Antibody variants against an Actinomycetes glutaredoxin domain-containing protein

The target, a glutaredoxin domain-containing protein from Actinomycetes, or possibly one domain of it: MSSESATIDFYGASWCGDCRRAQALLEHYGVDFTYHDIDASDDDKNTAIELSGRPNIPVLRFPDGSVLTEPSNPLLNEKLTELGMI

The starting antibody Fv: VH: EVQLVQSGAEVKKPGASVKVSCKASGYTSTDYAIHWVRQAPGQGLEWIGGIVLGRSYVKYRQKFQGRVTMTADTSTSTVYMELSSLRSEDTAVYYCARLYDALAVISPDDEPGVWGQGTLVTVSS VL: DVQVTQSPSSLSASVGDRVTITCRSSQSLNTPHGINELSWYLHKPGKAPQLLIYEASKRASGVPDRFSGSGSGTDFTLTISSLQPEDFATYYCMQNLVGYYTFGQGTKVEIK

Folding the sequences together gives this model.
């Protein structure tokens, strides 16, 4: 079933450096996202694992239903460009 | 004042496992990352993986996936790296280190670039 | 994995020489906010490695001014402006683009 989210679903944690780096990229471009703190919600933690198949973060679900796990800034930039979000 | 102190040298047979410890001191938080890097004789530095101490969150280089396990004991500020199914090619000096880091957010108290003294692991028949 | 390749593998130089070591990454290490995820280390036998440069161009605490880093994207350079006796060592670049770390193969700087 395709995702129907209008924004990016961002699964991360405040201690995670990769999460802060990816979040900073989205904020730099002014791209909207919903932040899901996996330390604050077991449901969000489980959803992130279901989306990626592993416990690693960040996990990003895009409006087209695609998922990136631990994306580099170049890969994330490429994805945002592809979707016309930047 | 931040220090990383490693356990002593090990001699192992092929097929065995080795567990090296790294005790961190001078930190007030458990949300920092410790990395393991090795150097085989005549070779360069090779990153093995890292662990965020208080979260037991790990990343491993793919080549070590399935053979390496990193764990942490937050009560003693000690991380462990266990490497299994040892081969002669695993003979190396193993370092724990605070690398310039994306695994965990660097706090004001953090000093990237601190390394342990190294642990020689020799794998021989 | 992101690979980084250094050049040269070794070099011979005299005290006072300008030394240049290059590092090339298989993927761009840029971020849109300009941070390059590349570090330089110095390593001497029997000692732990020492961080020299982080974020491509920033000197670590206590590192002398003769060490400088430059470059962006896929091509990076470590320069030692006037080589000193204590600088004979092996130098490594390291990338950490997504918390997965790769060292270059090393460049050994030897006394001529």
């Amino acid at each position: 079933m395709s995702s129907e989210s209008a924004t990016i679903d961002f699964y991360g944690a405040s201690w995670c450096g990769d999460c802060r780096r990816a979040q900073a990229l989205l904020e730099h471009y002014g791209v909207d996202f919903t932040y899901h703190d996996i330390d604050a919600s077991d449901d969000d933690k489980n959803t992130a694992i279901e989306l990626s198949g592993r416990p690693n973060i960040p996990v990003l679900r895009f409006p087209d239903g695609s998922v990136l796990t631990e994306p580099s800034n170049p890969l994330l930039n490429e994805k945002l460009t592809e979707l016309g979000m930047i | 004042e931040v220090q990383l102190v490693q356990s002593g040298a090990e001699v192992k047979k092929p097929g065995a496992s080795v567990k090296v410890s790294c005790k961190a001191s001078g930190y007030t938080s458990t949300d920092y990352a410790i990395h393991w890097v090795r150097q085989a004789p005549g070779q360069g530095l090779e990153w093995i993986g890292g662990i965020v101490l208080g979260r037991s969150y790990v990343k491993y280089r793919q080549k070590f996936q399935g053979r390496v396990t990193m764990t942490a004991d937050t009560s003693t500020s000690t991380v462990y790296m266990e490497l299994s199914s040892l081969r002669s090619e695993d003979t190396a000096v193993y370092y724990c280190a605070r690398l310039y880091d994306a695994l965990a957010v660097i706090s004001p108290d953090d000093e990237p670039g601190v390394w342990g003294q190294g642990t020689l692991v020799t794998v021989s028949s | 994995d992101v690979q980084v390749t250094q050049s040269p593998s070794s070099l011979s130089a005299s005290v006072g020489d300008r030394v240049t070591i290059t590092c090339r990454s298989s993927q761009s290490l840029n971020t849109p906010h300009g941070i390059n995820e590349l570090s330089w280390y110095l390593h001497k036998p029997g000692k732990a490695p020492q961080l020299l440069i982080y974020e491509a161009s920033k000197r670590a605490s206590g590192v002398p001014d003769r060490f400088s880093g430059s470059g962006s994207g896929t091509d990076f350079t470590l320069t030692i402006s006037s080589l000193q006796p204590e600088d004979f060592a092996t130098y490594y670049c390291m990338q950490n683009l997504v918390g997965y770390y790769t060292f270059g193969q090393g460049t050994k700087v030897e006394i001529k």

The site includes target loop residues Trp15, Asn56, Ile57 and Glu70 to Ser72, along with helical surfaces from Gly17 to Tyr29 and from Asn73 to Asn77. The heavy chain faces the Trp15 side, and the light chain lies toward Ala24 and Ser72. Antibody residues are labelled heavy or light, and all others belong to the target. Numbering runs sequentially along each chain. Every structure and binding outcome here is a computational prediction, and none comes from an experiment.

Each variant is made from, and compared with, the current lead, which at first is the starting antibody.

1. In terms of predicted binding, heavy alanine 102 to serine is neither a gain nor a loss. The alanine, in CDR-H3, only grazes Gly17, and the serine makes no consistent target contact. The added hydroxyl apparently finds no partner, and alanine stays.

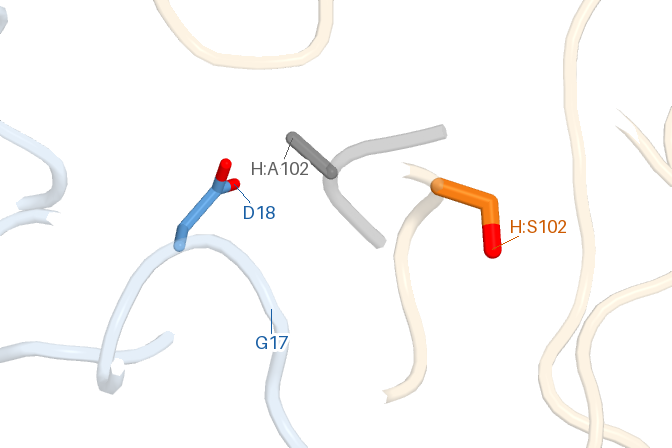
Heavy alanine 102 (gray) to serine (orange), with target Gly17 and Asp18 in blue. Only one of the repeated predictions is pictured each time, with dashes for its possible hydrogen bonds; the text follows the consensus of the predictions, so the two can differ.

2. Replacing heavy tyrosine 57 with asparagine greatly weakens predicted affinity. This CDR-H2 tyrosine lies against Trp15, Asn56 and Ile57 and hydrogen-bonds to the Ile57 backbone. The variant cannot be placed reliably on the target, so its contacts are unknown. Asparagine can form hydrogen bonds, but is probably too short to cover the same surface.

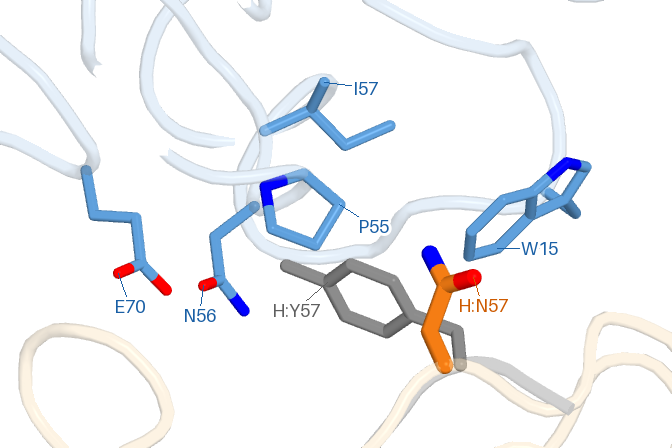
Heavy tyrosine 57 to asparagine, overlaid on the earlier pose, with target Trp15, Asn56 and Ile57.

3. The light serine 28 to leucine variant is expected to bind about as well as the current lead. Either side chain at this CDR-L1 position merely brushes Pro74. Extra hydrophobic bulk seems to offer little at the rim of the interface, and serine is kept.

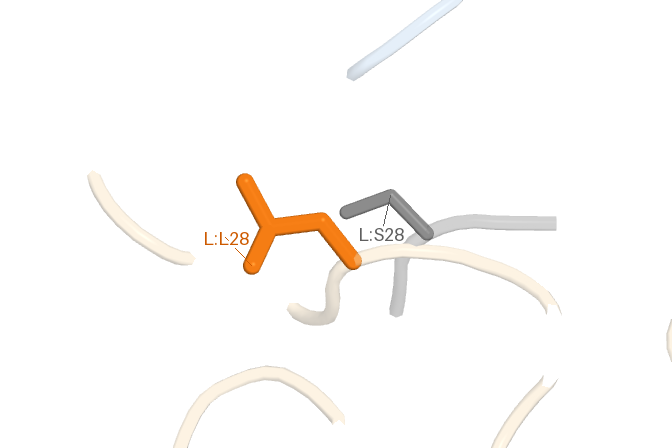
Light serine 28 to leucine, with no target residue near enough to draw.

4. After light valine 98 is changed to serine, modelled binding is weaker. The valine, in CDR-L3, rests against Ser72. The variant's position on the target is uncertain, but a smaller, polar side chain plausibly gives up useful nonpolar contact.

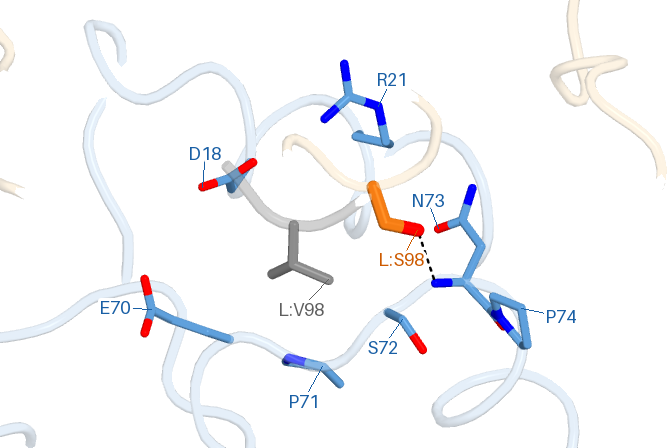
Light valine 98 to serine, with target Asp18, Arg21 and Glu70 through Pro74.

5. For computed binding, light tyrosine 100 to arginine is a large step backward. The CDR-L3 tyrosine both leans on Glu70 and hydrogen-bonds to it. Arginine could in principle pair with that carboxylate, yet no dependable bound structure emerges. The ring's shape may matter more than added charge, particularly as heavy Lys59 already forms a salt bridge with Glu70.

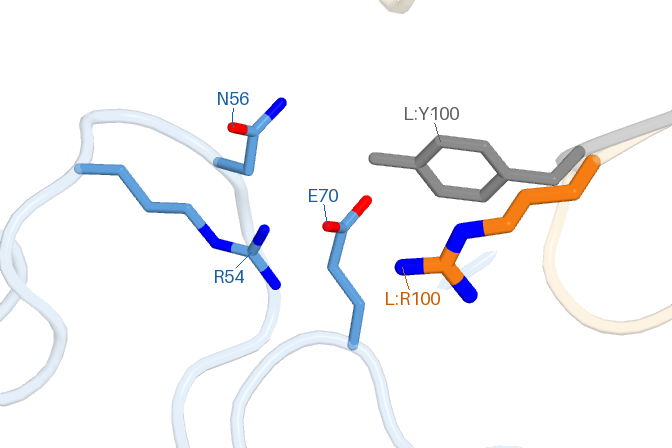
Light tyrosine 100 to arginine, overlaid on the earlier pose, with target Arg54, Asn56 and Glu70.

6. Changing heavy valine 105 to phenylalanine sharply lowers predicted affinity. The CDR-H3 valine fits against Trp15 and Arg20, and its backbone hydrogen-bonds to that of Trp15. The variant's contacts cannot be read with confidence. One reasonable inference is that the ring is too large for a spot where the two backbones come so close.

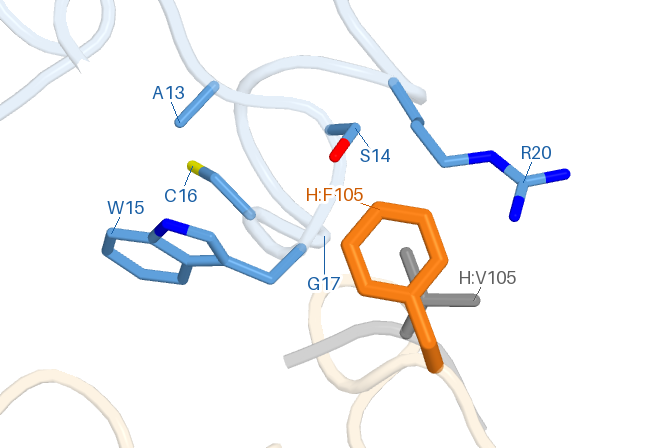
Heavy valine 105 to phenylalanine, set on the earlier pose, with target Ala13 through Gly17 and Arg20.

7. The heavy aspartate 31 to glutamate variant is predicted to bind far less tightly than the current lead. The CDR-H1 aspartate sits against Trp15, while the variant has no well-defined placement. Glutamate keeps the charge and adds just one methylene, which suggests a tight fit, although this contact alone does not explain so large a loss.

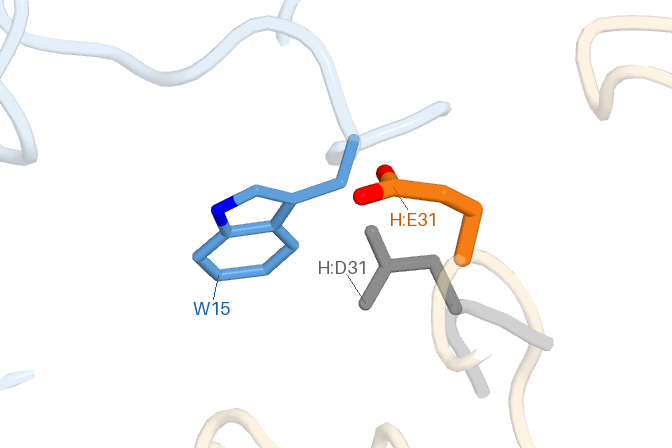
Heavy aspartate 31 to glutamate, beside target Trp15.

8. With heavy tyrosine 57 changed to glutamine, computed binding is much weaker. No trustworthy model of the complex results. Glutamine reaches farther than asparagine, but its flexible amide is presumably still a poor substitute for a flat ring against Trp15, Asn56 and Ile57.

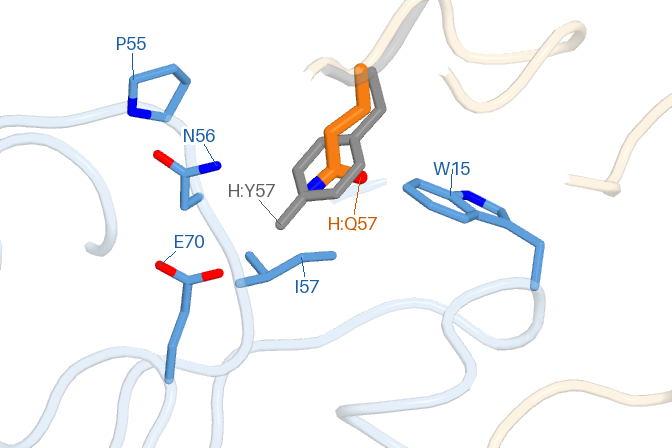
Heavy tyrosine 57 to glutamine, overlaid on the earlier pose, with target Trp15, Asn56 and Ile57.

9. In predicted binding, heavy tyrosine 57 to valine is a major setback. Again the bound arrangement is unresolved. Valine is hydrophobic, but has neither the broad ring nor the hydroxyl that reaches the Ile57 backbone. Together with the amide variants, this suggests that neither polarity nor hydrophobicity suffices in a smaller side chain.

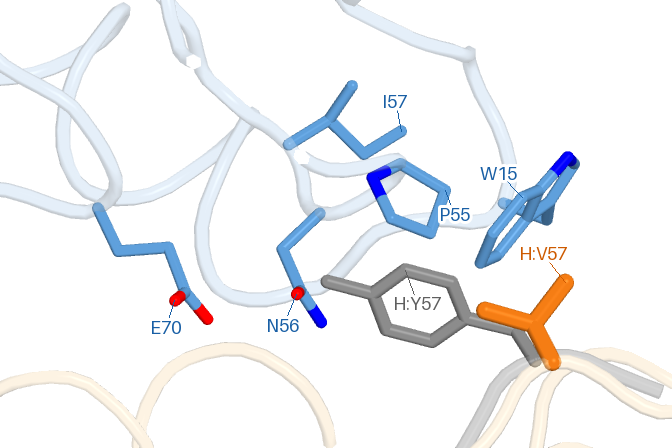
Heavy tyrosine 57 to valine, set on the earlier pose, with target Trp15, Asn56 and Ile57.

10. Replacing light histidine 33 with leucine improves predicted affinity. The CDR-L1 histidine contacts Ala24, whereas leucine touches both Ala24 and His28, one helical turn apart. A branched, nonpolar side chain appears to fit this face of the helix better than the polar imidazole. This variant becomes the current lead.

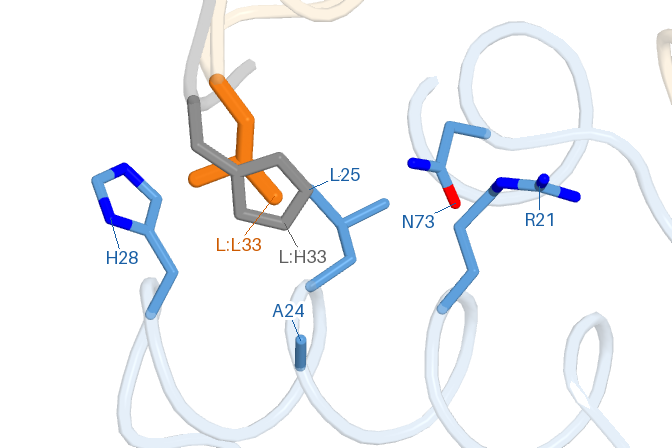
Light histidine 33 to leucine, with target Ala24, Leu25 and His28.

11. The heavy leucine 103 to phenylalanine variant is expected to bind about as well as the current lead. In the lead, this CDR-H3 leucine only skims Trp15, Cys16 and Gly17. Phenylalanine makes a backbone-to-backbone hydrogen bond with Gly17, which needs no aromatic ring. The larger side chain seems to go unused in this model, and the lead is unchanged.

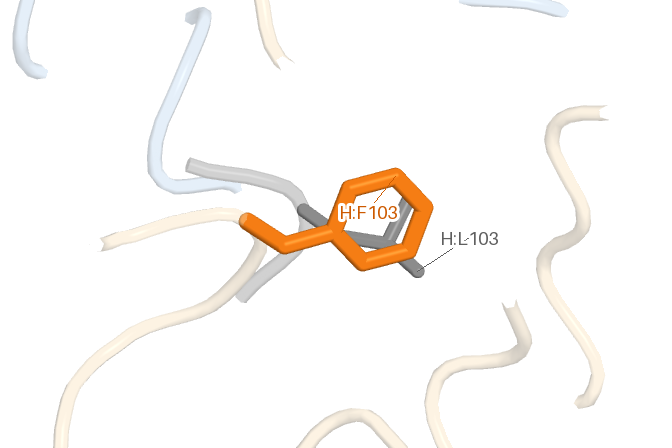
Heavy leucine 103 to phenylalanine, with no target residue near enough to draw.

12. After light glycine 99 is changed to histidine, predicted binding is weaker. The CDR-L3 glycine scarcely reaches Asp18, while histidine presses against Asp18, Pro71 and Ser72 and hydrogen-bonds to the Ser72 backbone. Elsewhere, heavy Tyr57 gains a hydrogen bond to Glu70, and Arg21 gains a salt bridge with heavy Asp101 and a hydrogen bond with the light Asn96 backbone. However, light Thr31 loses its packing against Asn73, light Leu97 its packing against Ser72, and light Tyr100 its hydrogen bond to Glu70. Making room for histidine may cost more than the new contacts repay, so a busier interface need not be a better one.

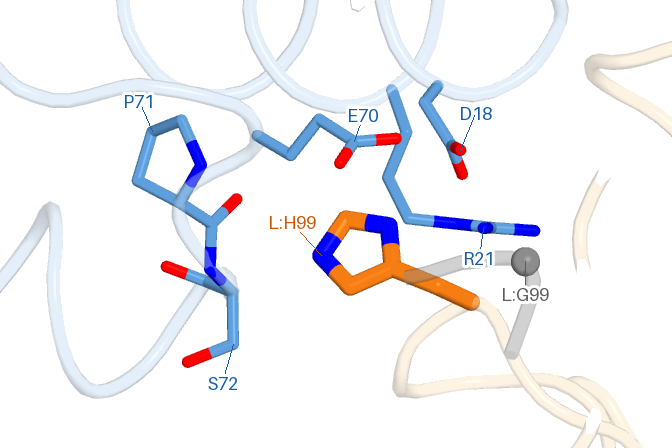
Light glycine 99 to histidine, with target Asp18, Arg21, Glu70, Pro71 and Ser72.

13. For modelled binding, heavy tyrosine 57 to glutamine, now alongside light Leu33, is a large step backward. In the current lead the tyrosine keeps its earlier contacts and also hydrogen-bonds to Asn56. The variant again has no reliable placement, so light Leu33 apparently cannot make up for the missing tyrosine.

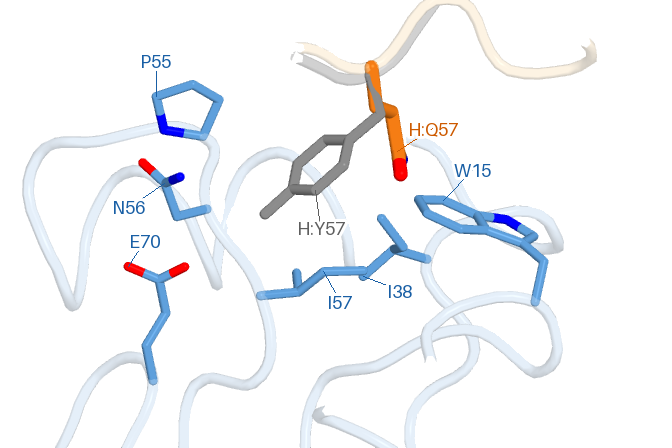
Heavy tyrosine 57 to glutamine, overlaid on the earlier pose, with target Trp15, Ile38, Asn56 and Ile57.

14. Changing heavy arginine 55 to tyrosine severely weakens computed affinity. The CDR-H2 arginine lies along Trp15 and forms a salt bridge with Asp39. How the variant would sit is unclear. Tyrosine might still contact the indole, but cannot supply the positive charge, a likely reason for the loss.

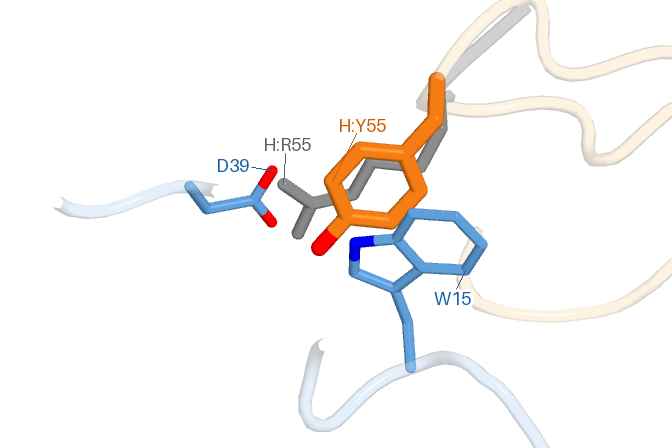
Heavy arginine 55 to tyrosine, set on the earlier pose, with target Trp15 and Asp39.

15. The light threonine 31 to aspartate variant is predicted to bind more tightly than the current lead. The CDR-L1 threonine rests against Asn73, and aspartate keeps that contact while adding a hydrogen bond. Light Pro32 also gains contact with Asn73, and light Leu97 with Pro74. A carboxylate is a good hydrogen-bond acceptor and may help seat both loops against this helix. The variant, which retains light Leu33, becomes the current lead.

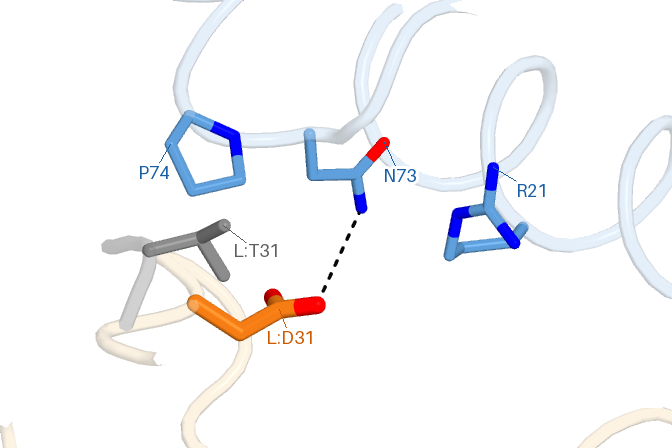
Light threonine 31 to aspartate, with target Arg21, Asn73 and Pro74.

16. With heavy leucine 103 changed to phenylalanine in this lead, predicted binding is much stronger. Here the leucine contacts Arg21 and hydrogen-bonds through its backbone to Arg20. Phenylalanine instead spreads across Gly17, Arg20 and Arg21, and the light Gly99 backbone gains a hydrogen bond to Asp18. The ring plausibly suits the space left by the target's glycine beside two long arginine side chains. The same replacement is neutral in variant 11, which differs only at light position 31, so its benefit seems to depend on light Asp31, perhaps through a shift in how the antibody sits. The replacement is kept.

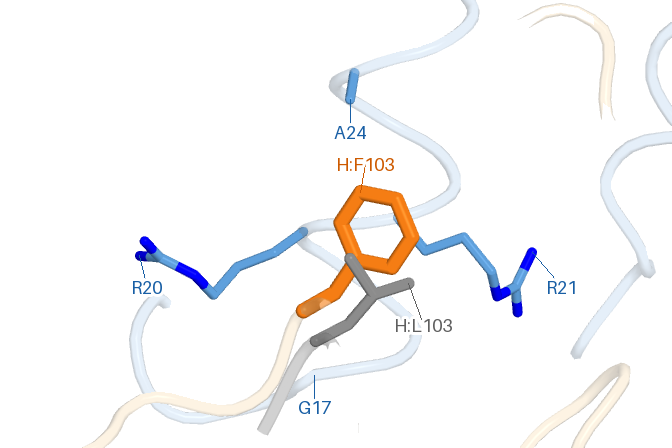
Heavy leucine 103 to phenylalanine, with target Gly17, Arg20, Arg21 and Ala24.

The best design overall is variant 16, which combines light Leu33, light Asp31 and heavy Phe103. Its interface is modelled with confidence, and its predicted binding is far better than that of the starting antibody.

Its sequence: VH: EVQLVQSGAEVKKPGASVKVSCKASGYTSTDYAIHWVRQAPGQGLEWIGGIVLGRSYVKYRQKFQGRVTMTADTSTSTVYMELSSLRSEDTAVYYCARLYDAFAVISPDDEPGVWGQGTLVTVSS VL: DVQVTQSPSSLSASVGDRVTITCRSSQSLNDPLGINELSWYLHKPGKAPQLLIYEASKRASGVPDRFSGSGSGTDFTLTISSLQPEDFATYYCMQNLVGYYTFGQGTKVEIK

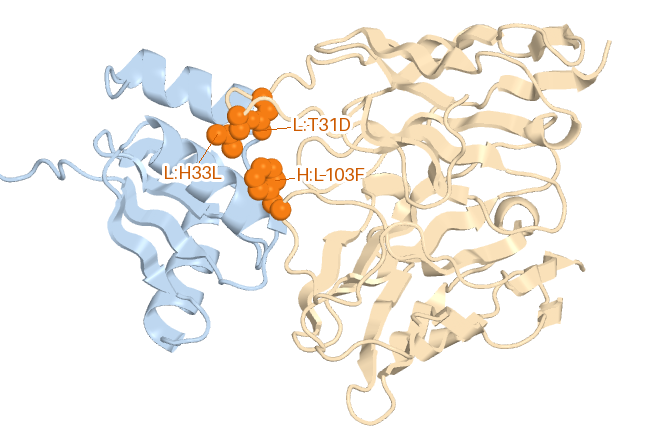
The whole final complex, with the target in pale blue, the antibody in pale orange and the side chains that differ from the start as orange spheres.

Around Trp15, the predictions favor a closely fitted set of side chains: tyrosine at heavy 57 for its ring and hydrogen bonds, arginine at heavy 55 to reach Asp39, a compact valine at heavy 105 and a short aspartate at heavy 31. Along Glu70 to Ser72, they favor light Tyr100, nonpolar light Val98 and the small light Gly99. Heavy Lys59 pairs with Asp18 and Glu70, though no variant tests its contribution.

On the helices, the predictions favor leucine at light 33 against Ala24, Leu25 and His28, a hydrogen-bonding aspartate at light 31 facing Asn73 and, with that aspartate present, an aromatic ring at heavy 103 over Gly17, Arg20 and Arg21. They argue against enlarging heavy 31, heavy 105 or light 99, replacing the tyrosines at heavy 57 and light 100, removing the charge at heavy 55, or making light 98 small and polar.